# Reshaping an antibody Fv against a bacterial S4 domain protein

Target, a bacterial S4 domain protein: MTQMPTDDPTIQLDQFLKIMNLVATGGQAKMVIQGGFVEVNGETETRRKRKLRHGDLVSFEGTTLQVEFDE

Starting Fv: VH: QVQLVQSGAEVKKPGASVKVSCKASGYTFKNSQINWMRQAPGQGLEWMGWIHLKYRLLTYADKFQGRVTFTLDTSISTAYMELSRLRSDDTAVYYCARRDLETDTFGLEKWGQGTLVTVSS VL: DVVMTQSPLSLPVTLGQPASISCRSSQSRSGGIIPNYFHWYLQKPGQSPQLLIYLESNRYWGVPDRFSGSGSGTDFTLKISRVEAEDVGVYYCMQTLGALYTFGQGTKLEIK

Structure prediction before any mutation:
Amino acid sequence: MTQMPTDDPTIQLDQFLKIMNLVATGGQAKMVIQGGFVEVNGETETRRKRKLRHGDLVSFEGTTLQVEFDE
Amino acid sequence: QVQLVQSGAEVKKPGASVKVSCKASGYTFKNSQINWMRQAPGQGLEWMGWIHLKYRLLTYADKFQGRVTFTLDTSISTAYMELSRLRSDDTAVYYCARRDLETDTFGLEKWGQGTLVTVSS
Amino acid sequence: DVVMTQSPLSLPVTLGQPASISCRSSQSRSGGIIPNYFHWYLQKPGQSPQLLIYLESNRYWGVPDRFSGSGSGTDFTLKISRVEAEDVGVYYCMQTLGALYTFGQGTKLEIK
């Protein structure tokens, strides 16, 4: 079965935290991700460059946000 | 200097949808957020959400989740807000406003002129 | 969720006199490193809102120095040292808590 070609947008976890104002700086993003304070889809993620896709759940400091892109 | 120009007033019936446009003019369109607000007659400002113009990442306010959709046409520097299943209490002036992430004040520096949407039977 | 409460909601002021508007955040999340920022806007009659004060105390470009902002914790204040006729309108505070934005209900400033 052939999968559709995808240009689905993605964003790296550290960029997501900054753009969503969950941290103030890239350095803060690095610290909290590598320190194990961030979960993606319920599992701890320590890779700053983890690609997030539409529908992924990011949890930090008691906040859970769904990654959403426009159509 | 960035200006935001919104589409004209609309009159809709309950149950319909409305799509408001917000066209940005300016050199650095990409690294900003377009926020959407509304203001019912005689009432205060209510935030509806935002979309990031480069990454197309978005956030909807909980109250509007499931009824509002933000989209972009970057080829014409235009953001859109579509609100579905309209009710009479959706009658309001709808504003877009830009947050510039390069000179970031974390506030909403530039506002469109507003678009009146009237929902009546 | 965050609720922003402004006081007063109606503020009649004599020209040339000072004015003060307060805003308090309920702040549903306490402690931690998620950014929490505070701003003031003026909506003059028949106009779109305009940014006055960002990040508690910084005047936006073109805002007269008779406007000042201050605050700490969940309590924030906008002051006008001498009210002029052009200051008439509705003042809104706004909090950004992470990705979420919340406006106060507004304070209508009028010349009496």

The site centred on a helix carrying target Phe16, Ile19 and Met20, followed by a loop from Asn21 to Ala24. VH CDR-H2 covered the helix and the target's acidic tail at Glu68 and Asp70, while VL reached the loop and target Phe60.

Binder residues are labelled VH or VL and numbered sequentially along each chain; unlabelled residues are the target's. All structures and binding effects came from a computer model's assessment of the interface, not from measurements.

## Trial 1

VH Y55L+R99N replaced a CDR-H2 ring lying against Ile11 and Ile19 and a CDR-H3 arginine hydrogen-bonded to Asn21. The modelled interaction got weaker, so the starting design remained the parent.

Both shorter side chains only grazed the target, and the pose shifted, gaining contacts at Ile19 but losing others at Phe60 and Phe69. Lost reach at either position may have been responsible.

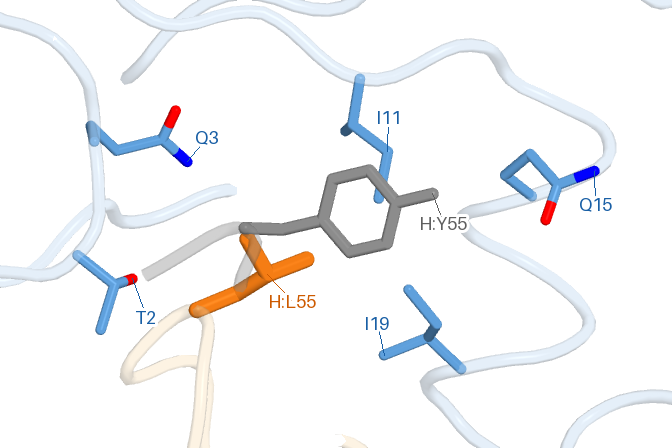
VH Y55L near target Ile11, Gln15 and Ile19, with the old side chain gray, the new one orange and target residues blue. Each close-up shows one of several predicted models, with close polar atoms joined by dashes; some don't hold up in repeat predictions, and the text doesn't count them.

## Trial 2

VL I33F enlarged a CDR-L1 residue that rested on Phe60. The change was predicted to be advantageous and was carried forward.

The phenylalanine kept Phe60 and also reached Gln28, Met31, Val32 and Glu61, while its backbone hydrogen-bonded to Glu61. A broad ring probably covered this partly hydrophobic patch better than isoleucine could.

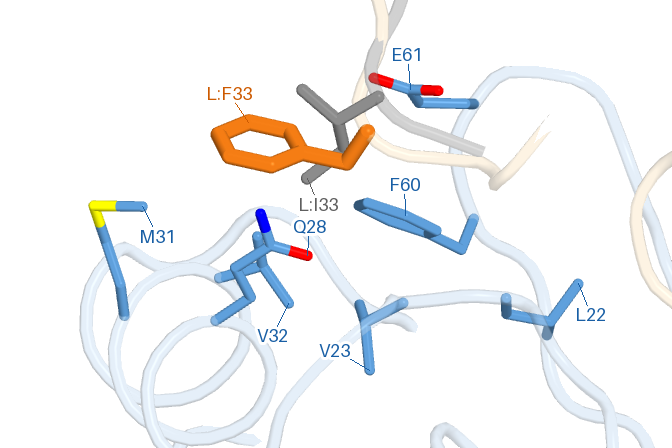
VL I33F among target Gln28, Met31, Val32, Phe60 and Glu61.

## Trial 3

VH Y55H exchanged the tyrosine over Ile11 and Ile19 for a smaller, more polar ring. It was predicted to be tolerated, with no clear gain, and the parent kept tyrosine.

Histidine touched both isoleucines, suggesting that a flat ring sufficed here without the tyrosine hydroxyl.

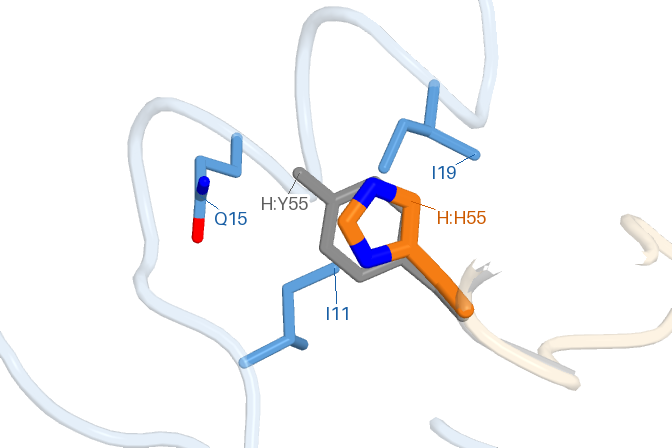
VH Y55H beside target Ile11, Gln15 and Ile19.

## Trial 4

VH L57A trimmed the CDR-H2 leucine nestled among Ile11, Phe16 and Phe69. This variant was expected to be a much weaker binder and was dropped.

Alanine made no lasting target contact, and across the interface VL Phe33 stopped packing against Gln28 and Glu61. The leucine likely served as a hydrophobic anchor, filling space that a methyl group could not.

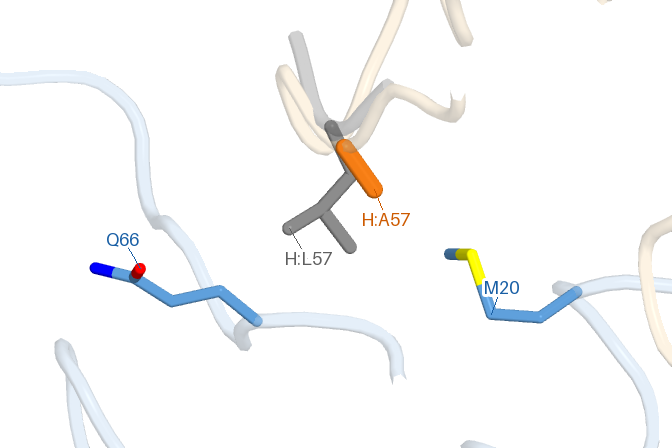
VH L57A near target Met20 and Gln66, with the old binder overlaid on the new pose.

## Trial 5

VL I34H+G98A altered two loops. The CDR-L1 isoleucine touched Leu22, Phe60 and Glu61, with a backbone hydrogen bond to the last, and the CDR-L3 glycine's backbone bonded to Asn21. The pair was superior by the score and became the parent.

Both new residues made only glancing contact. However, VL Tyr37 now met Asn21, and the backbones of VL Thr96 and VL Phe33 bonded to Asn21 and Gln28 respectively, although some other contacts lapsed. The gain may have come from the loops settling differently.

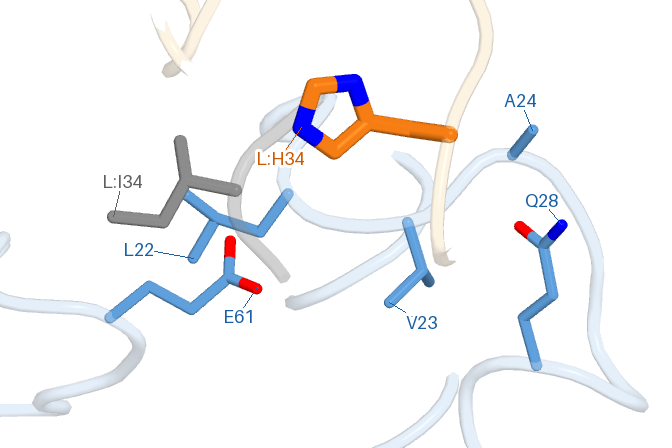
VL I34H near target Leu22, Val23, Gln28 and Glu61, with the old binder overlaid on the new pose.

## Trial 6

VL A98G removed the methyl group from an alanine that brushed Met20, Asn21, Leu22, Thr63 and Leu65. The modelled interaction weakened, so alanine stayed.

Glycine recovered its backbone bond to Asn21, but that did not compensate. This reversal isolated a benefit from alanine in this parent, perhaps through a stiffer CDR-L3 or light nonpolar contact.

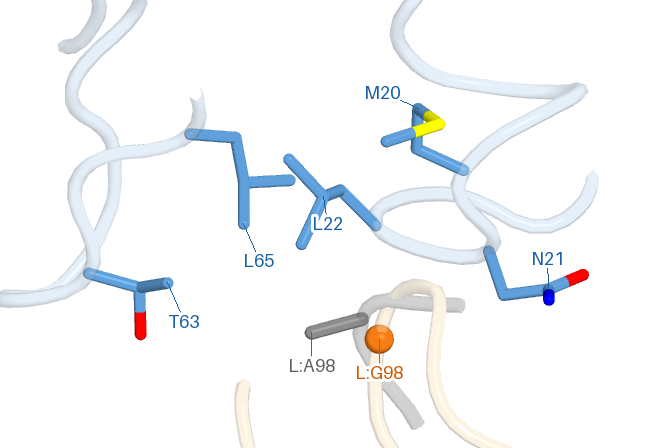
VL A98G with target Met20, Asn21, Leu22, Thr63 and Leu65.

## Trial 7

VH L58V + VL A99P changed two residues that paired backbone to backbone with the target. The leucine bonded to Glu68 and lay along Glu68, Phe69 and Asp70; the alanine bonded to and touched Met20. The result was expected to be a stronger binder, and both changes were kept.

Valine preserved the Glu68 bond but left Phe69. Proline, which has no amide hydrogen, gave up Met20 and leaned on Leu65. Meanwhile VH Leu57 gained contact with Ile11, VL Ala98 met Leu22, and VL Tyr101 bonded to Asn21. More constrained backbones may have improved the fit, though neither change was tested alone.

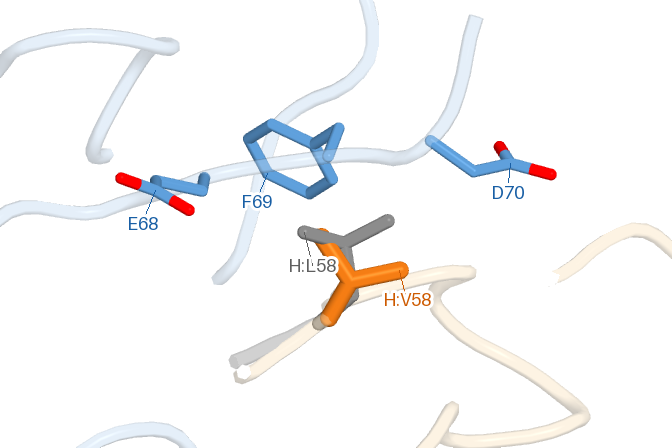
VH L58V alongside target Glu68, Phe69 and Asp70.

## Trial 8

VH Y55H + VL P35V replaced the tyrosine on Ile11 and Ile19 and a CDR-L1 proline on Ala24. The combination was inferior by the score and was set aside.

Histidine held only Ile11, valine still met Ala24, and VL Phe33 traded Phe60 for Met31. Since histidine had been tolerated in an earlier parent, a loosened CDR-L1 was a plausible but unproven cause.

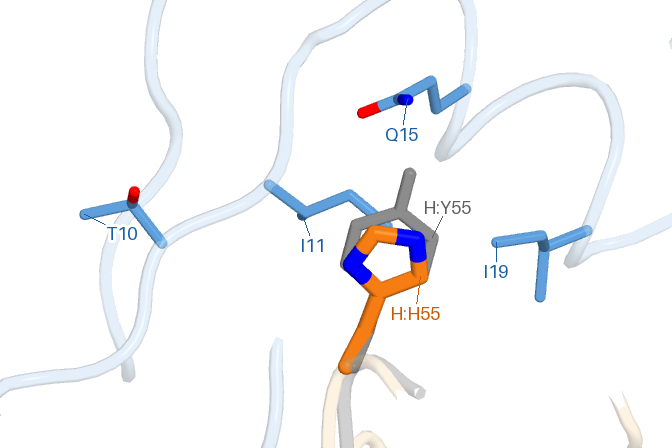
VH Y55H with target Thr10, Ile11, Gln15 and Ile19.

## Trial 9

VL H34I+P35V put branched aliphatic residues in place of the histidine, by now hydrogen-bonded to Glu61, and the proline against Ala24. This was predicted to be damaging, and the parent stood.

Isoleucine found no stable partner, valine retained Ala24, and VL Phe33 again moved from Phe60 to Met31. Either the missing polar bond or the loss of proline's rigidity could have mattered.

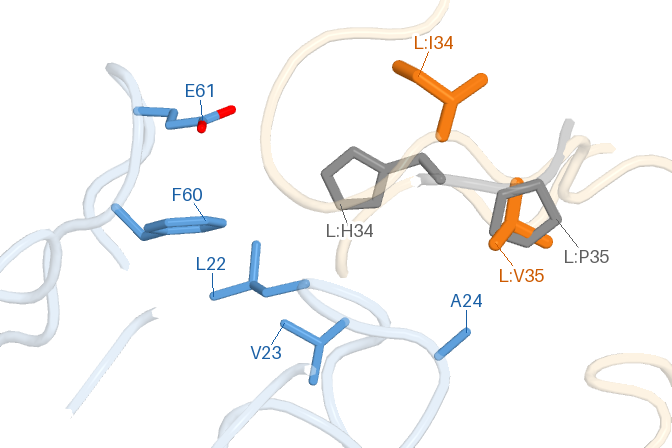
VL H34I+P35V near target Leu22, Ala24, Phe60 and Glu61.

## Trial 10

VH Q33H + VL S30G involved a CDR-H1 glutamine that skimmed Ile19 and a CDR-L1 serine just within reach of Glu61. The modelled interaction became far weaker, and neither change was retained.

Histidine settled against Ile19, while glycine had no persistent contact. These small differences did not explain so large an effect.

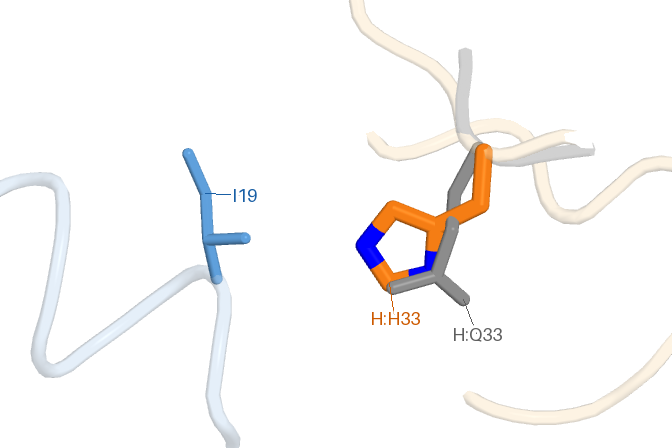
VH Q33H next to target Ile19.

## Trial 11

VH H52M+V58H changed the CDR-H2 histidine touching Ile19 and the valine lying against Glu68 and Asp70. The variant was far inferior by the score and was discarded.

Methionine still touched Ile19, and VH His58 kept the backbone bond to Glu68 but not the packing. VH Arg56 lost its salt bridge to Asp70, VH Trp50 left Ile19, and VH Leu57 left Ile11. Together the changes appeared to unsettle much of CDR-H2.

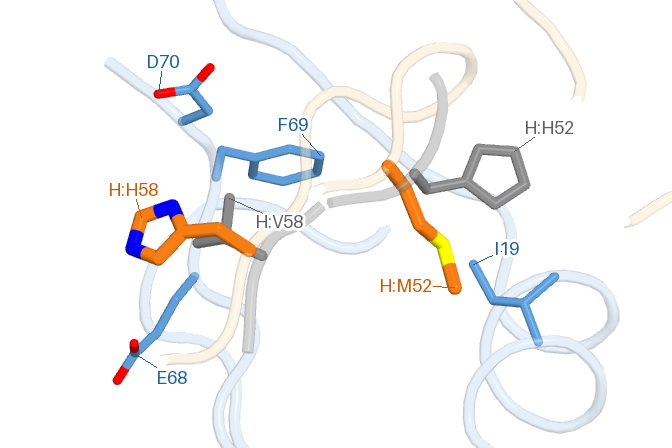
VH H52M+V58H with target Ile19, Glu68, Phe69 and Asp70.

## Trial 12

VL R29H+H34I replaced two CDR-L1 partners of Glu61. The arginine formed a salt bridge with it and bonded to the backbone of Asn21 and Leu22, while the histidine supplied a hydrogen bond. A weaker binder was predicted, leaving the parent in place.

VL His29 made no sustained contact, VL Ile34 rested on Val23, and VL Ala98 lost Leu22. Neither replacement engaged Glu61, so a poorer match to that negative charge was a likely factor.

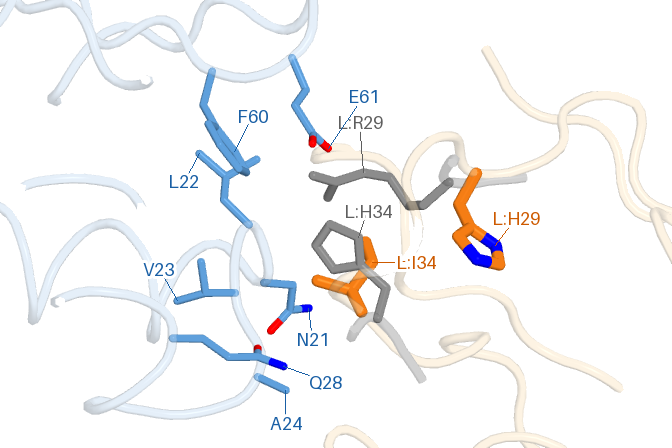
VL R29H+H34I around target Asn21, Leu22, Val23 and Glu61.

## Trial 13

VH Y55F+F106Y took a hydroxyl off the ring over Ile11 and Ile19 and added one to the CDR-H3 ring over Asn21 and Ala24. The pair was predicted to be severely damaging and was not adopted.

Both rings kept their partners. VH Phe55 also reached Gln15, and VH Tyr106 bonded to the Ala24 backbone, while VL Phe33 lost Phe60. The contacts hardly accounted for the size of the drop, although stripping water from a hydroxyl can cost more than a new bond repays.

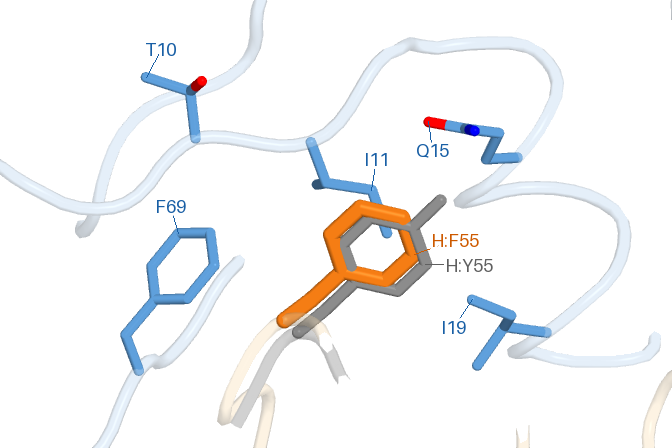
VH Y55F among target Ile11, Gln15, Ile19 and Phe69.

## Trial 14

VH W50L + VL Y37F shrank the CDR-H2 tryptophan covering Ile19 and Met20 and removed the hydroxyl from a CDR-L1 tyrosine that grazed Asn21, Val23 and Ala24. The modelled interaction got weaker, so the parent was retained.

Leucine had no consistent target contact. VL Phe37 pressed against Asn21 and Ala24, but VL Phe33 slipped off Phe60. Losing the broad indole over the helix may have outweighed the contacts gained.

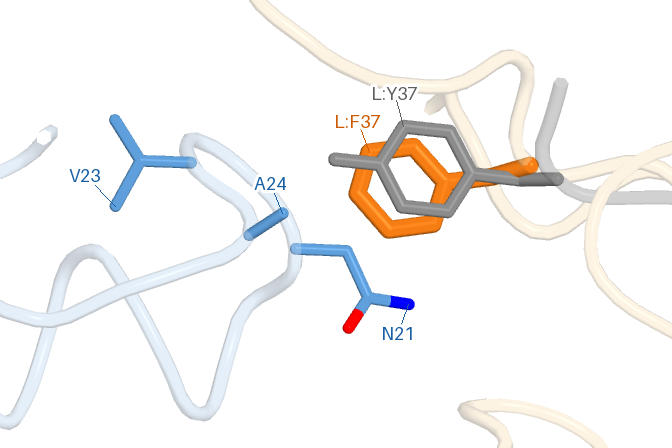
VL Y37F beside target Asn21, Val23 and Ala24.

## Trial 15

VL Y37F+P99L changed that same tyrosine at the edge of the Asn21 loop, together with the CDR-L3 proline on Leu65. The variant was expected to be a far weaker binder and was rejected.

Phenylalanine met Asn21 and leucine kept Leu65, while VH Trp50 lost Ile19. Proline's hold on the loop shape may have mattered, but so may the hydroxyl, since both variants lacking it fell behind.

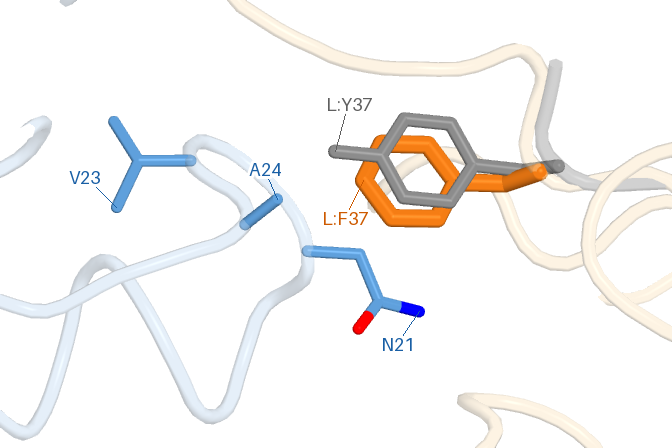
VL Y37F with target Asn21, Val23 and Ala24.

## The final design and what the target wants

The best design came from trial 7 and carried VH L58V with VL I33F+I34H+G98A+A99P. It was predicted to be a much stronger binder than the start, with a confidently modelled interface.

Final Fv: VH: QVQLVQSGAEVKKPGASVKVSCKASGYTFKNSQINWMRQAPGQGLEWMGWIHLKYRLVTYADKFQGRVTFTLDTSISTAYMELSRLRSDDTAVYYCARRDLETDTFGLEKWGQGTLVTVSS VL: DVVMTQSPLSLPVTLGQPASISCRSSQSRSGGFHPNYFHWYLQKPGQSPQLLIYLESNRYWGVPDRFSGSGSGTDFTLKISRVEAEDVGVYYCMQTLAPLYTFGQGTKLEIK

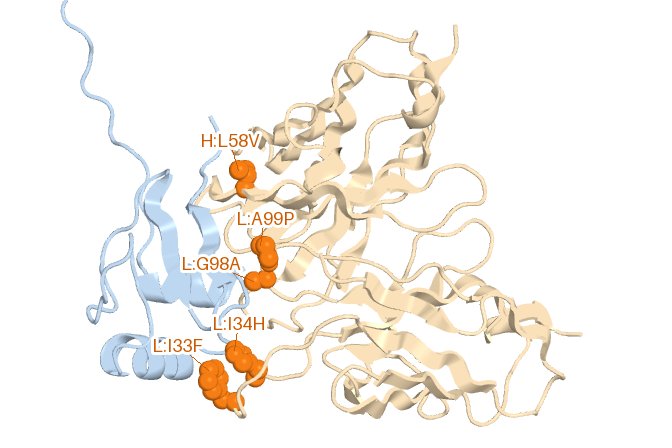
The whole final complex, with the target pale blue, the binder pale orange and side chains that differ from the start as orange spheres.

On the helix and tail, the predictions favored a substantial hydrophobic side chain at VH Leu57, flanked by rings at VH Trp50, VH His52 and VH Tyr55. Compact VH Val58 paired with the Glu68 backbone, and positively charged VH Arg56 matched Asp70.

Across the rest of the site, they favored aromatic VL Phe33 against Val32 and Phe60, with VL Arg29 and VL His34 as polar partners for Glu61. Asn21 took hydrogen bonds from VH Arg99, VL Thr96 and VL Tyr101, with nonpolar VH Phe106 alongside. VL Pro35, VL Ala98 and VL Pro99 probably helped hold the loops in shape.

Single changes supported VH Leu57, VL Phe33 and VL Ala98 most directly; the other preferences rested on paired changes or contacts alone. The predictions argued against shrinking the hydrophobic anchors, removing partners of the acidic residues, loosening the VL loops, or assuming that an extra contact must help.